# Side-chain swaps in a nanobody against DExH16

The target is the mitochondrial DExH-box ATP-dependent RNA helicase DExH16 (SUV3) of *Arabidopsis thaliana*.

Target sequence: LVEDILKVTGDDVEVHTYERLSPLVPLKVPVSSVSSIKTGDCLVTFSRKDIYAYKKTIERAGKHLCSVVYGSLPPETRTAQATRFNDETNDFDVLVASDAIGMGLNLNISRIIFSTLQKYDGSETRDLTVSEIKQIAGRAGRFQSKFPIGEVTCLHKEDLPLLHSSLKSPSPILERAGLFPTFDLLS

Starting nanobody, numbered sequentially along the chain: DVQLVESGGGLVQPGGSLRLSCAASGFTFDEYDVGWFRQAPGKEREFIGAIYTHGRDTWYAVSEKGRFTISRDNSKNTLYLQMNSLRPEDTAVYYCAAGEYNSFLDFESDYWGQGTLVTVSS

Folding the sequences together gives this model.
Amino acid sequence: LVEDILKVTGDDVEVHTYERLSPLVPLKVPVSSVSSIKTGDCLVTFSRKDIYAYKKTIERAGKHLCSVVYGSLPPETRTAQATRFNDETNDFDVLVASDAIGMGLNLNISRIIFSTLQKYDGSETRDLTVSEIKQIAGRAGRFQSKFPIGEVTCLHKEDLPLLHSSLKSPSPILERAGLFPTFDLLS
Amino acid sequence: DVQLVESGGGLVQPGGSLRLSCAASGFTFDEYDVGWFRQAPGKEREFIGAIYTHGRDTWYAVSEKGRFTISRDNSKNTLYLQMNSLRPEDTAVYYCAAGEYNSFLDFESDYWGQGTLVTVSS
Repeated sequence: LVEDILKVTGDDVEVHTYERLSPLVPLKVPVSSVSSIKTGDCLVTFSRKDIYAYKKTIERAGKHLCSVVYGSLPPETRTAQATRFNDETNDFDVLVASDAIGMGLNLNISRIIFSTLQKYDGSETRDLTVSEIKQIAGRAGRFQSKFPIGEVTCLHKEDLPLLHSSLKSPSPILERAGLFPTFDLLS
Repeated sequence: DVQLVESGGGLVQPGGSLRLSCAASGFTFDEYDVGWFRQAPGKEREFIGAIYTHGRDTWYAVSEKGRFTISRDNSKNTLYLQMNSLRPEDTAVYYCAAGEYNSFLDFESDYWGQGTLVTVSS
């Protein structure tokens, strides 16, 4: 259960307590080539078709195998994929996933890489919101984990300015919200 | 023309094992994901599982309980299905398929074999 409970009481202790417990480092260079993919990377995209296309591209280079996670996977399958990615004893050391990566999964992600900063939301193709970018990027790194410092970047240089500006922007405040994270599970 | 030819079907007793083969020709086998489906009499086609082009990543239907193993040998253009601990409910025509794994999840494939019958009965 991830609950974004923001109390507008002084905008101090409770807001920054829920935002992030470990450092997130926005990188200044994109990942332009499959040769720059490394262990612990999570490549984020927003369609099942693109997930499998990127998996194929990365695996064809011969250095990594990819687990996949997306919202329409059965829960047991999502858990098995996450377990395989976290397991240091096998070759599945890269993750290709949708924004469903926050749906109750423990994922040891070192670096988030956005393939795009746009998604189809069921009616139109649109830019990701600041909140969506922060939520996805925040999956990199975890306090007291294998990757305590998280990194985030994009595949394409053109997306870096929006990524960086979004990470500096404050998140929208939700009063008395007991909401679960919502993900578009369109495929 | 593309051909996928299954073999190894037959009659087997409950608890037994069987290995199916699928010989491929007429296309570049190692560029395709390959998989197995089955169709029991009077039922809809069922996805069993698939294996990616390079042979290291496999997917099985959630109903699988570890009884089936898929493998491929790209040097022989052949896909295999090892079936263990067979039950009468496994009686079906078994089909191999070549395409993209993502399409298999929607029960679609570029190419289908003709099928081989497996009967599990005492």

All structures here are computed, so every effect on binding is a prediction rather than a measurement.

## Step 1: H54E+Y101M

Would H54E+Y101M hurt the binder's grip on the target? Yes, predicted binding is far weaker.

Binder H54 in CDR2 starts without a steady partner, while Y101 in CDR3 rests against target Y52. The variant has no reliable modelled placement. Losing an aromatic contact could be responsible, but so could adding a negative charge. The starting design remains the running best.

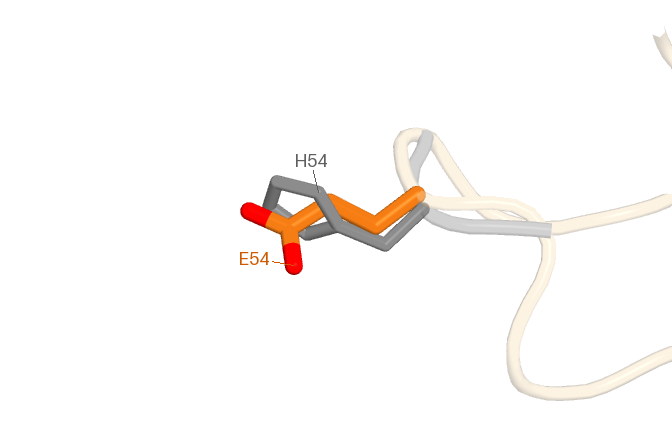
H54E, with the old binder laid onto the new pose, the old side chain gray and the new one orange; target residues, blue in close-ups, are too distant to appear. Each close-up shows one of several predicted models, with close polar atoms joined by dashes; only those that persist from model to model count as bonds in the text.

## Step 2: W59L+S103N

Would W59L+S103N count as affinity maturation? No, it sharply erodes predicted affinity.

Binder W59 lies against target L73, T77 and Q81, whereas binder S103 holds nothing consistently. After the swaps, no dependable complex emerges. Leucine may be too small to cover the tryptophan's patch, although neither swap is tested alone. Both are dropped.

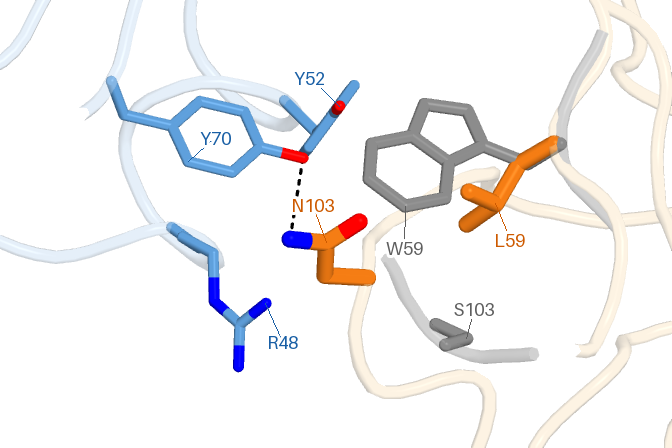
W59L+S103N near target R48, Y52 and Y70, with the old binder overlaid on the new pose.

## Step 3: N102W+S103E

Does binding go down after N102W+S103E? No, it is predicted to stay about level.

Binder N102 touches target Y52, and tryptophan extends that contact to target K49. Glutamate at binder position 103, like serine, finds no lasting partner. Elsewhere, binder E31 gains a salt bridge to target R60 and binder W59 loses target L73. The added contacts bring no clear benefit, and the running best stands.

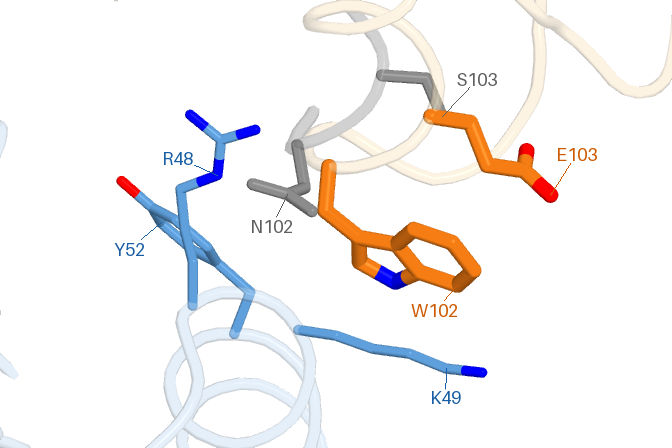
N102W+S103E beside target R48, K49 and Y52.

## Step 4: S103D+F104Y

Were the binder to carry S103D+F104Y, how would it fare against the running best? It is expected to bind far better.

Neither old residue has a stable contact. Now binder D103 forms a salt bridge with target R48, sits against Y52 and hydrogen-bonds to Y70. Binder Y104 meets target L73 and P74 and makes backbone hydrogen bonds with Y52 and Y70.

Aspartate's short acidic side chain seems well suited to this arginine and its neighboring tyrosines. Glutamate made no such bridge in step 3, suggesting that geometry or context matters alongside charge. The gain belongs to the pair, and both swaps carry forward.

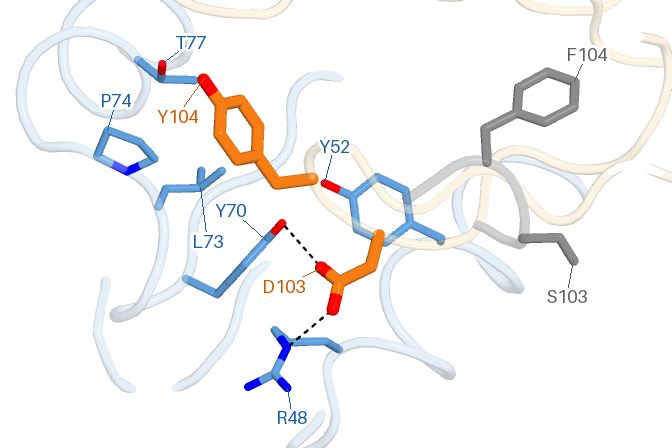
S103D+F104Y among target R48, Y52, Y70, L73, P74 and T77, with the old binder overlaid on the new pose.

## Step 5: Y52H+D103S

What does Y52H+D103S mean for target engagement? The prediction is much weaker engagement.

The binder's own Y52 leans on target K55 and K56, and histidine offers those lysines a smaller ring. Serine at binder position 103 gives up the charge that pairs with target R48. Either loss could explain why the variant cannot be placed with confidence. Neither swap is kept.

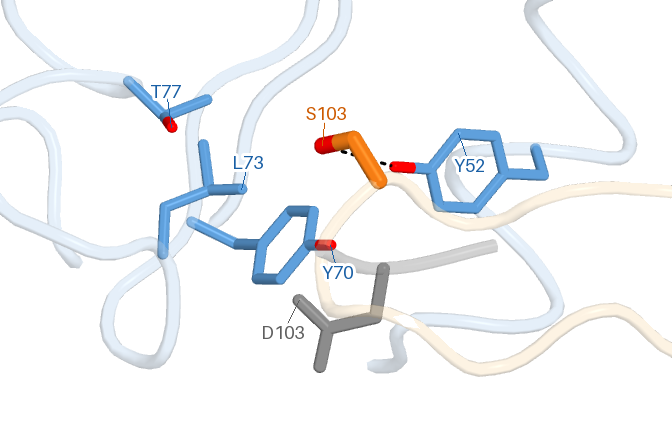
D103S with target Y52, Y70, L73 and T77, the old binder overlaid on the new pose.

## Step 6: D103S+Y104I

Would D103S+Y104I loosen the binder's grip? Yes, modelled binding weakens greatly.

Binder D103 and Y104 together engage target R48, Y52, Y70, L73 and P74. With the acid removed and the ring replaced by a branched aliphatic group, the binding arrangement becomes uncertain. CDR3 plausibly loses its anchor, and the running best is unchanged.

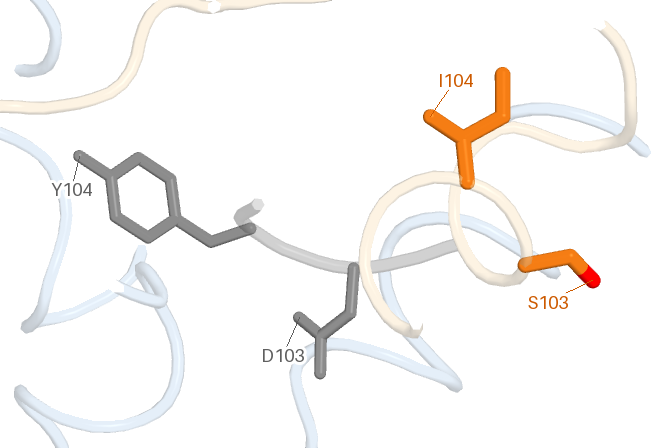
D103S+Y104I, with the old binder overlaid on the new pose and no target residue near enough to draw.

## Step 7: E31M+D103S

Is E31M+D103S an affinity-maturing change? No, computed affinity falls steeply.

Binder E31 in CDR1 has no regular partner at this stage, while D103 bridges to target R48. The variant yields no trustworthy pose and is set aside. Three heavy losses now share D103S, which points to the aspartate, though each includes a second swap.

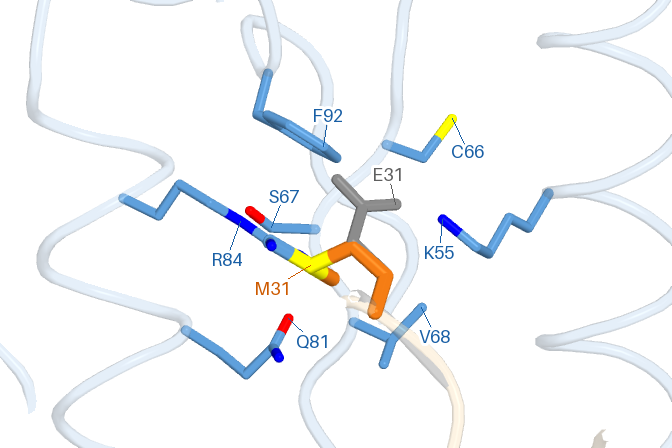
E31M near target K55, V68, Q81, R84 and F92, with the old binder overlaid on the new pose.

## Step 8: N102S

After N102S, does binding drop? No, it is predicted to rise.

Binder N102 only grazes target R48, Y52 and K56, and serine merely brushes target Y52. The binder shifts, however: its E100 gains a backbone hydrogen bond with target K56, and its Y104 settles against target Y52 and V68. Some contacts lapse, including those of binder W59 with target V68 and T77. The smaller side chain may let CDR3 seat more comfortably. N102S joins the running best.

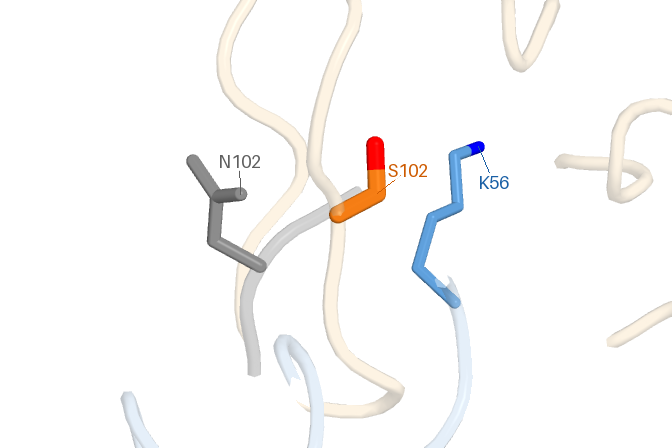
N102S beside target K56.

## Step 9: Y104M

How would a binder carrying Y104M compare with the running best? It is expected to fare far worse.

Binder Y104 now nestles among target Y52, V68, L73 and Q81 and hydrogen-bonds to R84. Methionine keeps none of these contacts. The pose also moves, breaking the bridge between binder D103 and target R48. A flexible hydrophobic chain apparently cannot replace a flat ring with a polar tip, so tyrosine stays.

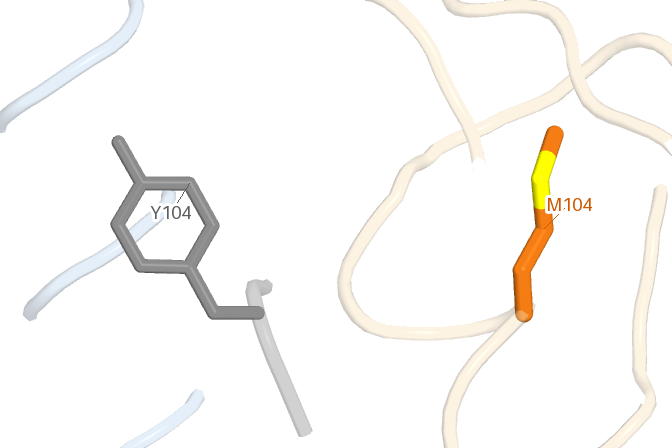
Y104M, with the old binder overlaid on the new pose and no target residue within drawing range.

## Step 10: R56L

What follows for target engagement from R56L? The prediction is a large loss.

Binder R56 lies along target L65 and D91 and forms a salt bridge with the latter. Leucine retains hydrophobic bulk but lacks the charge and reach, and the variant has no convincing docked position. That suggests the charge pair matters, and arginine is retained.

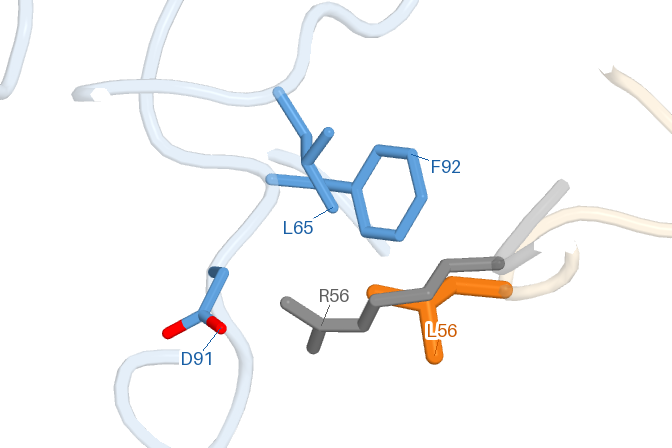
R56L near target L65, D91 and F92.

## Step 11: D57Y

Would D57Y hurt the binder's hold? Yes, it should weaken binding, according to the prediction.

Binder D57 forms salt bridges with target K55 and R84 and touches F92, despite sitting near the like-charged target E59. Tyrosine contacts target L65 and F92 but forfeits both bridges, and the binder repositions. The added hydrophobic contact probably fails to repay the lost charge pairing. Aspartate stays.

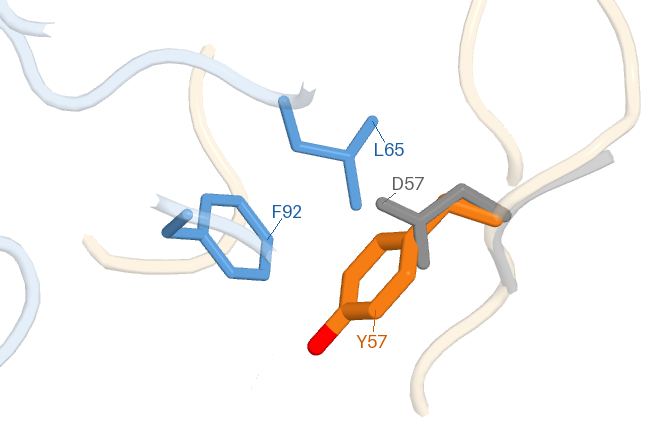
D57Y beside target L65 and F92, with the old binder overlaid on the new pose.

## Step 12: T53F

Would T53F qualify as affinity maturation? Yes, predicted affinity improves.

Binder T53 scarcely reaches target K56, whereas phenylalanine spreads across K56, E59 and R60 on a target helix. Although these residues have charged tips, their hydrocarbon stems can support an aromatic ring, which likely explains the gain. T53F enters the running best.

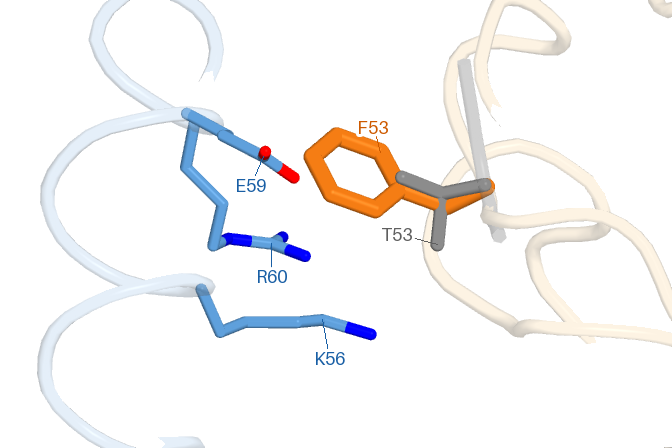
T53F with target K56, E59 and R60.

## Step 13: D103I+L105I

Does binding decline with D103I+L105I? Yes, in the prediction it declines sharply.

Binder D103 pairs with target R48, while binder L105 fits against target R48, Y70, L73 and P74. Neither isoleucine maintains a contact, and in the shifted pose binder R56 loses its bridge to target D91. The missing charge may be to blame, or branching next to the backbone may distort the loop. Both swaps are discarded.

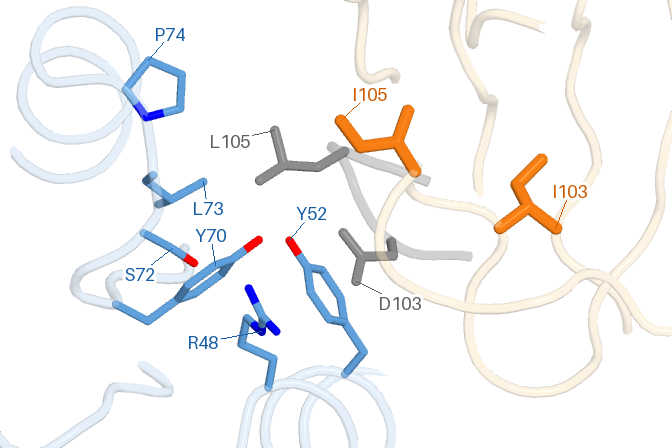
D103I+L105I among target R48, Y52, Y70, S72, L73 and P74.

## Step 14: E31Y

With E31Y, how would the binder fare relative to the running best? It is expected to be roughly on par.

Both residues at binder position 31 make a backbone hydrogen bond with target K56, which may be why the swap is tolerated. Tyrosine adds contact with target R60, but binder Y104 loses a hydrogen bond to target K55. With no clear advantage, the swap is left out.

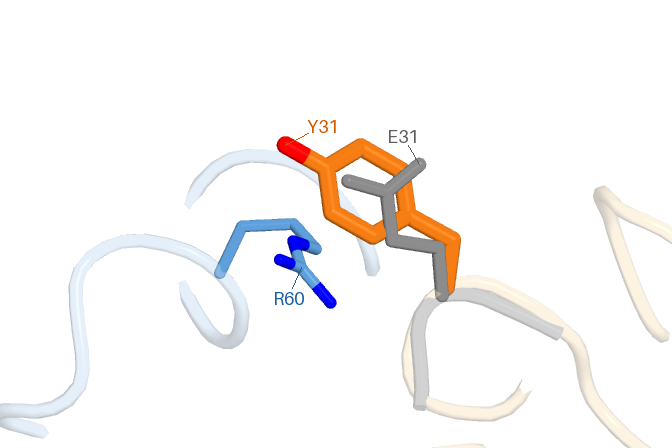
E31Y beside target R60.

## T53F+N102S+S103D+F104Y together

The best design overall carries these four swaps. Its modelled interface is confident, and it is predicted to bind far better than the start.

Final sequence: DVQLVESGGGLVQPGGSLRLSCAASGFTFDEYDVGWFRQAPGKEREFIGAIYFHGRDTWYAVSEKGRFTISRDNSKNTLYLQMNSLRPEDTAVYYCAAGEYSDYLDFESDYWGQGTLVTVSS

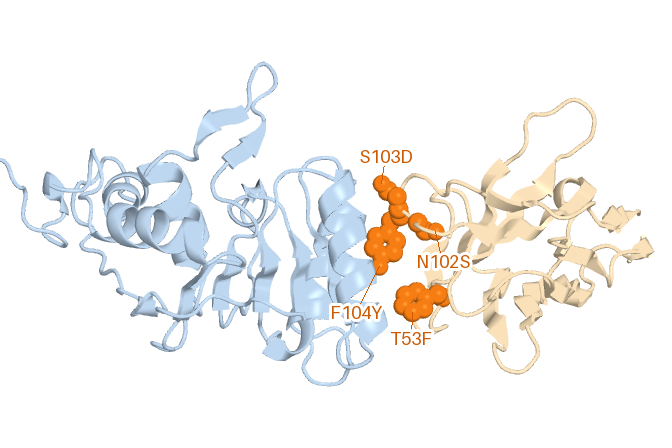
The whole final complex, with the target pale blue, the binder pale orange and side chains that differ from the start as orange spheres.

## What does this target want from a binder?

In CDR3, the predictions favor aspartate at 103 facing target R48, and tyrosine at 104 lying against target Y52, V68 and Q81 while hydrogen-bonding to K55 and R84. A small serine suits binder position 102. Leucine at 105 covers the target loop around L73 and P74, though its contribution is never isolated.

In CDR2, they favor complementary charges: binder R56 opposite target D91, and binder D57 opposite target K55 and R84. An aromatic ring at binder position 53 adds contact along target K56, E59 and R60.

Extra aromatic bulk at binder positions 31 and 102 brings no clear predicted benefit in the variants tried. Binder Y52, H54, W59 and Y101 are replaced only in losing pairs, so keeping them is prudent but unproven. Above all, the predictions argue against trading the binder's salt-bridging residues for uncharged ones, or its Y104 for an aliphatic side chain.